Scientist: The target is a putative zinc ribbon domain-containing protein from Methanobrevibacter.

Target sequence: MGFCNSCGRPIVKTDYGTNADGSLNDEYCKDCFQNGEFTEPDITLEEMITRKTKEMMEKNPRLPENQATGITVGFIPGLKRWCPEEFWDDEF

Starting binder: SIKMKLEEDEKGIIKFRIQQGMRVLVISIREGEHKGEIKWFARLESYRKGKKKPLYAKDTMFDTLQEARDFSEDNAKLLVEFLEEEFQ

Backbone model:
């Protein structure tokens, strides 16, 4: 089981997005990536964090918002969409 | 792999730095003031590795240092457990 590198949700093959040629893309889910493009190209990292924090709380009602925020703040920014490979060259 | 570093001073003020690849979360405590009263802030900061400006930062205010410590320790534990289970 992998994760969508845009929204962070767990995905299996039936959830995969699609490339421009119609082939499956296992890095993104179908809700985030269709036909080689992000479905919400203008959504910001902050907006994604806010959305995922709310979703995590809805799925786990015993999880306080500040703890859910800590998880999403730690997890979402590191996904491939939000952390492009060009930043890796700054360390080498 | 996940790299975690904890620093603590003699007053019990703690700082966690958690890194997995490009993910860097810093959880730090500071003393501050709110409406004339001493309060304790746990700041969560997310960075892209190698960048000085955080991508996201959020403060949570507590009445006591112990509450800020408890929150920070719980958050660090939850984040590490989440990352270990999902991105080994």
């Amino acid at each position: 089981m992998g994760f969508c590198n845009s929204c962070g949700r767990p995905i299996v093959k039936t959830d995969y997005g699609t490339n421009a040629d119609g082939s499956l893309n296992d890095e993104y889910c179908k809700d985030c990536f269709q036909n080689g493009e992000f479905t919400e190209p203008d959504i910001t990292l902050e907006e994604m964090i806010t959305r995922k924090t709310k979703e995590m709380m809805e799925k786990n009602p015993r999880l306080p918002e500040n703890q859910a925020t800590g998880i999403t703040v730690g997890f979402i920014p590191g996904l491939k969409r939000w952390c492009p490979e060009e930043f890796w060259d700054d360390e080498f | 792999s996940i790299k975690m570093k904890l620093e603590e001073d003699e007053k019990g003020i703690i700082k966690f730095r958690i890194q997995q690849g490009m993910r860097v979360l810093v959880i730090s405590i500071r003393e501050g003031e709110h409406k004339g009263e001493i309060k304790w802030f746990a700041r969560l900061e997310s960075y892209r590795k190698g960048k000085k400006k955080p991508l996201y930062a959020k403060d949570t205010m507590f009445d006591t240092l112990q509450e800020a410590r408890d929150f920070s320790e719980d958050n660090a534990k939850l984040l590490v457990e989440f990352l270990e289970e999902e991105f080994q």

Colleague: All structures and mutation effects here come from computational predictions, not measurements.

Scientist: True or false: mutating the binder's aspartate 74 to glutamate strengthens predicted binding.

Colleague: True, predicted binding improves. In helix 1, Asp74 only grazes the target's Gln67, whereas glutamate rests against it. The charge is the same, so the extra methylene probably helps by adding reach. This variant becomes the working design.

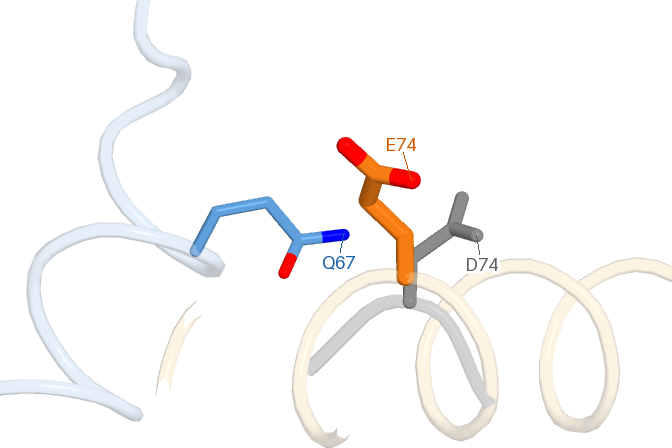
Aspartate 74 to glutamate beside the target's Gln67, with the old side chain gray, the new one orange and the target residue blue. In every panel, a dashed line is a polar contact in that particular model; the text counts only contacts that most of the models share.

Scientist: Does tyrosine 56 to aspartate undermine what the working design does well?

Colleague: Yes, predicted binding is far worse. From strand 5, Tyr56 lies against the target's Leu45, Ile49, Val73 and Pro77 and hydrogen-bonds to Glu46. With aspartate, the binder cannot be placed reliably, so its new contacts are unknown. A short, charged side chain probably suits that hydrophobic patch poorly. Tyrosine stays.

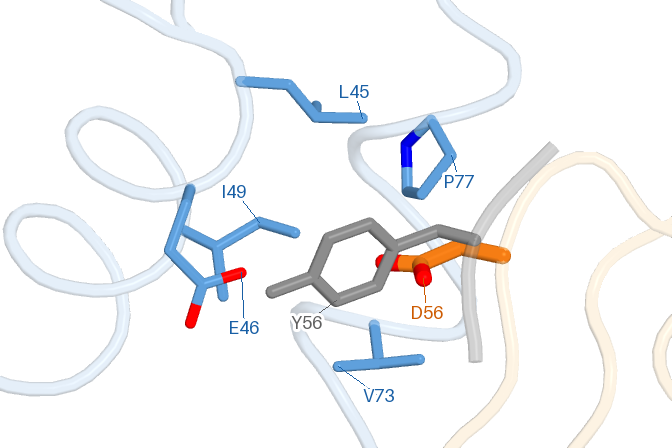
Tyrosine 56 to aspartate, with the target's Leu45, Glu46, Ile49, Val73 and Pro77.

Scientist: Would lysine 51 to arginine be a gain or a loss for binding?

Colleague: Neither one, as modelled. This loop lysine touches the target's Phe87 and forms a salt bridge with Asp90, while arginine merely brushes Glu86. The binder's Tyr56 also loses its hydrogen bond to the target's Glu46. These contacts seem dispensable, but with no benefit from the mutation, lysine remains.

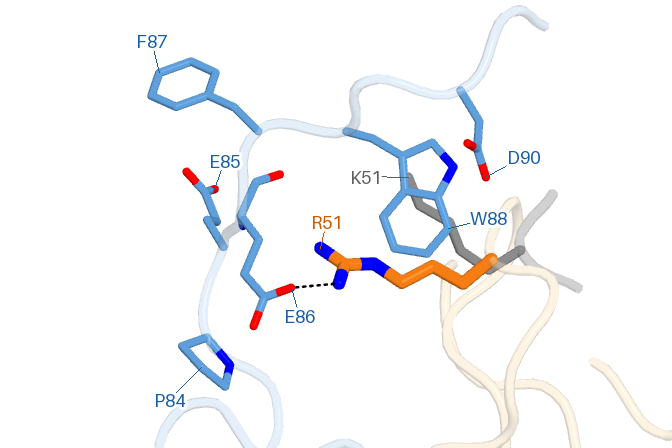
Lysine 51 to arginine, near target residues including Glu86, Phe87 and Asp90.

Scientist: True or false: threonine 60 to leucine strengthens binding.

Colleague: True, binding is predicted to improve. Thr60, on strand 5, hardly reaches the target's Asn66, and leucine settles against it. The longer nonpolar side chain plausibly fills the space better, even though the binder's Lys58 loses contact with the target's Val73. Leu60 joins the working design.

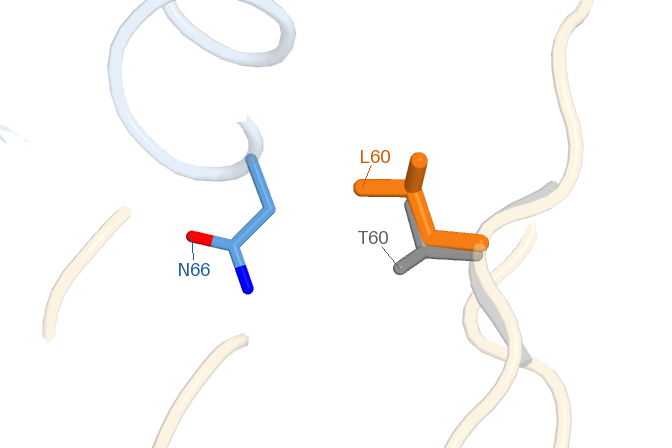
Threonine 60 to leucine, beside the target's Asn66.

Scientist: Does tyrosine 56 to glutamine undermine the working design?

Colleague: Yes, modelled binding weakens. Glutamine still meets the target's Ile49 and Pro77 but gives up Leu45, Glu46 and Val73, and the binder's Arg48 and Lys51 come away from the target's Phe87. Even a neutral polar replacement falls short, which suggests the broad ring matters. Tyr56 is retained.

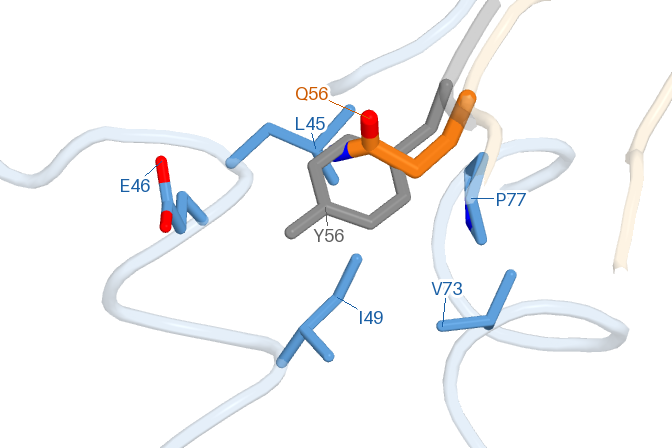
Tyrosine 56 to glutamine, with the target's Leu45, Glu46, Ile49, Val73 and Pro77.

Scientist: Would glutamate 86 to methionine be a gain or a loss?

Colleague: A predicted gain. The binder's Glu86, in helix 1, has no lasting contact with the target. Methionine nestles against the target's Phe3, Pro10 and Phe75, a nonpolar surface that likely prefers a flexible hydrophobic chain to a carboxylate. Some contacts shift elsewhere, with the binder's Arg23 reaching the target's Gly78. Met86 is carried forward.

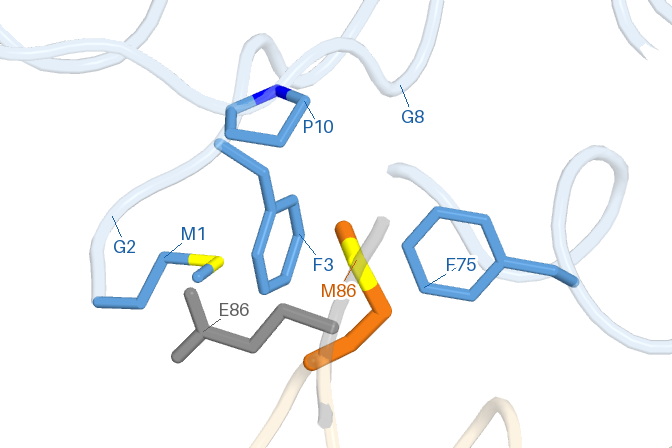
Glutamate 86 to methionine, among target residues including Phe3, Pro10 and Phe75.

Scientist: True or false: leucine 60 to tyrosine strengthens binding.

Colleague: False; predicted binding gets weaker. Tyrosine keeps leucine's contact with the target's Asn66 and adds packing and a hydrogen bond with Thr69. However, the target's Gln67 loses its packing with the binder's Phe71 and a backbone hydrogen bond with the binder's Asn75. The bulky ring may unsettle its neighbours, so leucine stays.

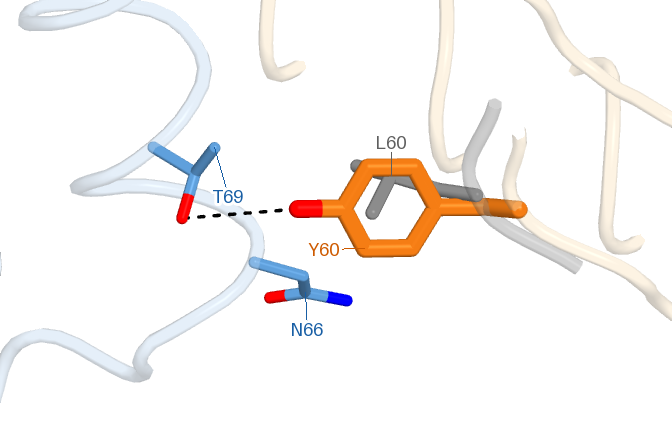
Leucine 60 to tyrosine, with the target's Asn66 and Thr69.

Scientist: Does leucine 44 to isoleucine undermine the interface?

Colleague: No, it keeps pace in the predictions. On strand 4, Leu44 skims the target's Thr69, Gly70 and Val73. Isoleucine sits closer against Gly70 and Val73, while the binder's Arg23 leaves the target's Gly78. These equally sized hydrophobic residues appear interchangeable here, and the working design keeps leucine.

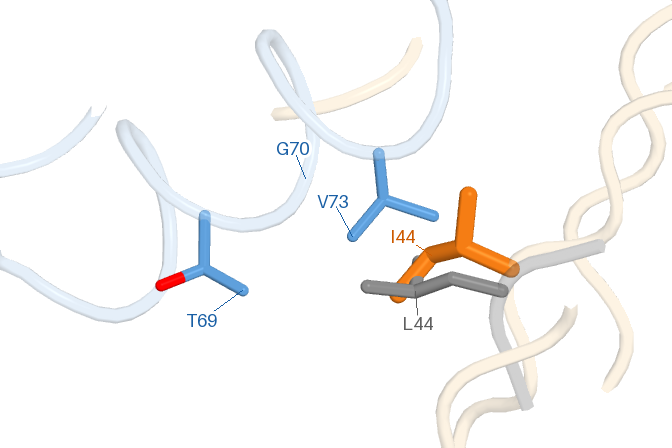
Leucine 44 to isoleucine, with the target's Thr69, Gly70 and Val73.

Scientist: Would asparagine 75 to leucine be a gain or a loss?

Colleague: Neither is expected. Asn75, in helix 1, hydrogen-bonds with the target's Gln67 and lies against Gly70. Leucine retains the backbone hydrogen bond and the Gly70 contact, and trades the side-chain bonds for contact with the target's Ile71. Nonpolar packing may offset the polar loss. Asparagine remains.

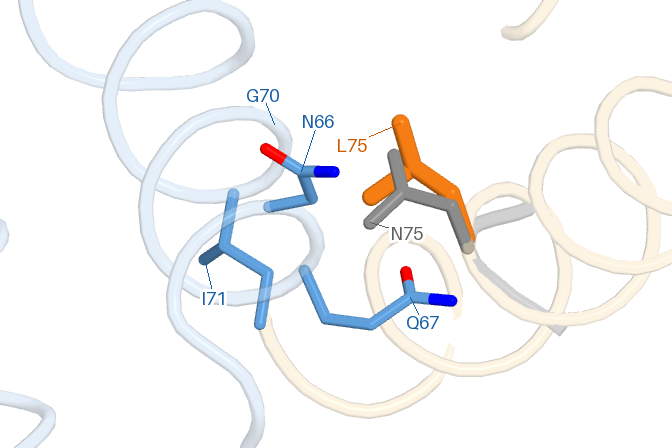
Asparagine 75 to leucine, with the target's Asn66, Gln67, Gly70 and Ile71.

Scientist: True or false: leucine 78 to glutamine strengthens binding.

Colleague: False; computed binding is essentially unchanged. This helix 1 leucine touches the target's Gln67 and Ile71, and glutamine holds only Ile71. Meanwhile, the binder's Phe71 gains a backbone hydrogen bond to the target's Gln67, which may compensate. The mutation is not kept.

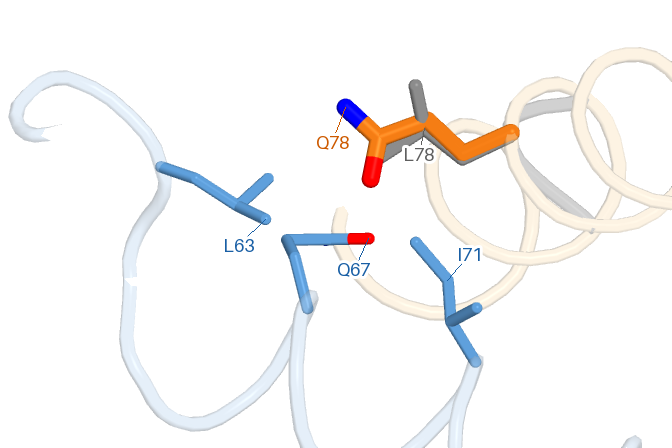
Leucine 78 to glutamine, with the target's Leu63, Gln67 and Ile71.

Scientist: Does leucine 79 to tyrosine undermine what the working design already does?

Colleague: No, it builds on it, with better predicted binding. From helix 1, Leu79 only brushes the target's Gly70, Ile71 and Gly74. Tyrosine presses against Ile71 and Gly74 and hydrogen-bonds to the Gly74 backbone, although the binder's Leu78 loses its own contact with Ile71. Glycine leaves the backbone accessible, which probably suits a flat ring with a hydroxyl. Tyr79 enters the working design.

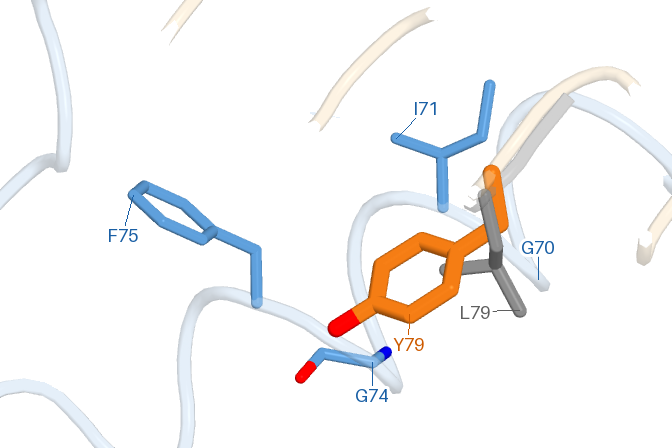
Leucine 79 to tyrosine, with the target's Gly70, Ile71, Gly74 and Phe75.

Scientist: Would lysine 58 to asparagine be a gain or a loss?

Colleague: Neither one, by prediction. Lys58 stretches from strand 5 across the target's Thr69 and Val73, which the shorter asparagine scarcely reaches. That packing apparently contributes little. Lysine stays in place.

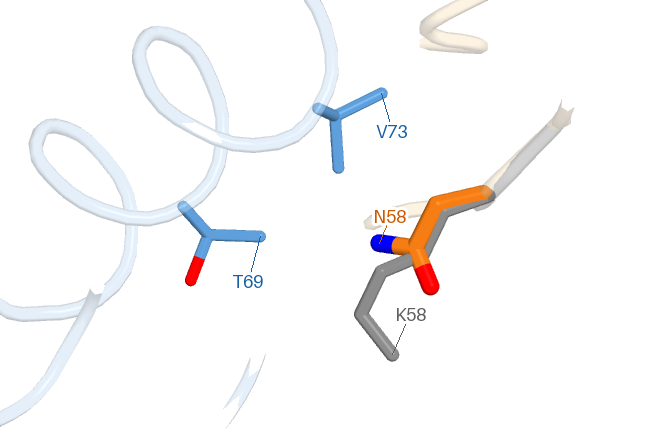
Lysine 58 to asparagine, with the target's Thr69 and Val73.

Scientist: True or false: serine 28 to tyrosine strengthens binding.

Colleague: False; modelled binding is about the same. Neither residue makes a stable target contact from this strand 3 position, so the ring presumably has nothing to engage. A hydrogen bond appears between the binder's Ser46 and the target's Val73 backbone, without evident benefit. Ser28 is retained.

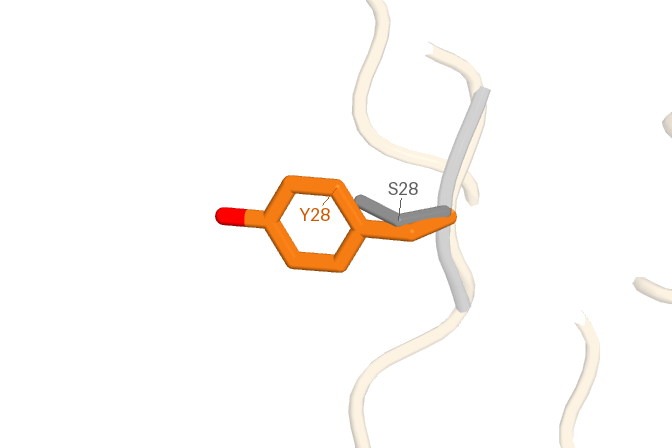
Serine 28 to tyrosine, with no target residue near enough to be drawn.

Scientist: Does methionine 22 to arginine undermine the working design?

Colleague: No, predicted binding holds level. Met22, in a loop, leans on the target's Glu91. Arginine lies against Asp89 and Glu91 and forms salt bridges with both and with Asp90. Such charge pairs compete with water, which may explain why they bring no clear gain. Methionine stays.

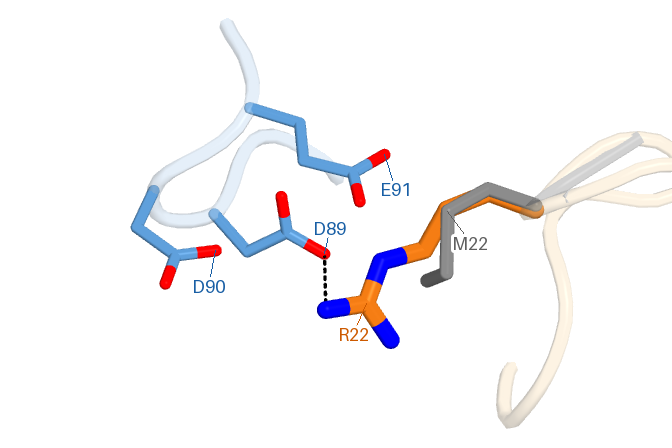
Methionine 22 to arginine, with the target's Asp89, Asp90 and Glu91.

Scientist: Would leucine 60 to arginine be a gain or a loss?

Colleague: A predicted loss. Arginine replaces leucine's packing against the target's Asn66 with a hydrogen bond. As with tyrosine here, the binder's Phe71 and Asn75 lose contacts with the target's Gln67. The position seems to want more nonpolar reach than threonine offers, without a large, polar-tipped side chain. Leu60 remains.

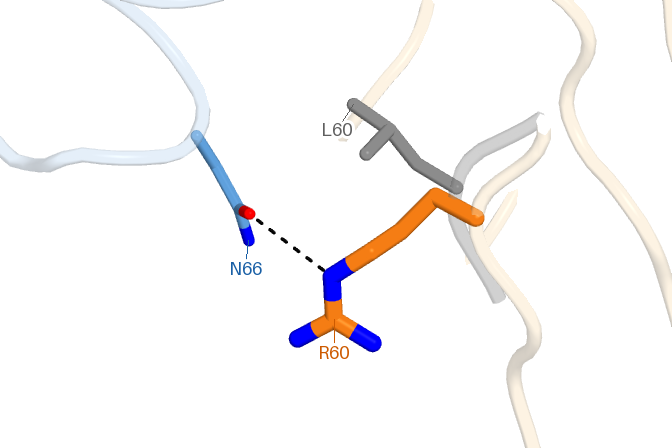
Leucine 60 to arginine, beside the target's Asn66.

Scientist: True or false: methionine 86 to phenylalanine strengthens binding.

Colleague: False; expected binding is essentially unchanged. Both side chains cover the target's Phe3, Pro10 and Phe75. Given that glutamate fares worse, hydrophobic coverage seems to matter more than aromatic character. Methionine is kept.

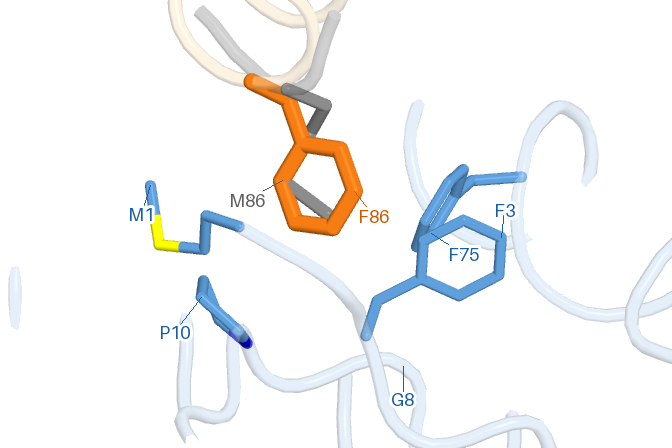
Methionine 86 to phenylalanine, among target residues including Phe3, Pro10 and Phe75.

Scientist: Which variant comes out best overall?

Colleague: The one combining aspartate 74 to glutamate, threonine 60 to leucine, glutamate 86 to methionine and leucine 79 to tyrosine. Its predicted binding is far better than the starting binder's, and its interface is modelled with confidence.

Final binder: SIKMKLEEDEKGIIKFRIQQGMRVLVISIREGEHKGEIKWFARLESYRKGKKKPLYAKDLMFDTLQEARDFSEENAKLYVEFLEEMFQ

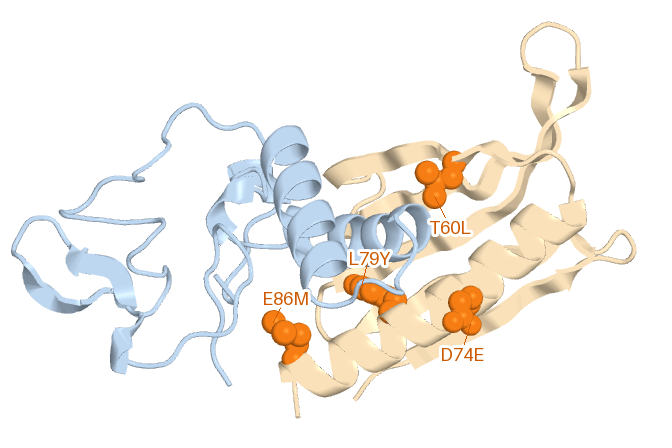
The whole final complex, with the target pale blue, the binder pale orange and the side chains that differ from the start as orange spheres.

Scientist: So what does this target want from a binder?

Colleague: The predictions favor well-fitted, largely nonpolar packing from the binder's strand 5 and helix 1. On the strand, they favor tyrosine at 56, covering the target's Leu45, Ile49, Val73 and Pro77, and a medium-sized hydrophobic residue, leucine, at 60 against the target's Asn66. On the helix, they favor glutamate at 74 to reach the target's Gln67, tyrosine at 79 to cover its Ile71 and Gly74 and bond to the backbone, and methionine or phenylalanine at 86 for its Phe3, Pro10 and Phe75.

They disfavor smaller polar or charged residues at binder position 56, glutamate at 86, and tyrosine or arginine at 60, where a new hydrogen bond comes with losses nearby. The replacements tried at binder positions 22, 28, 44, 51, 58, 75 and 78 make little predicted difference, even when they add salt bridges to the target's acidic tail.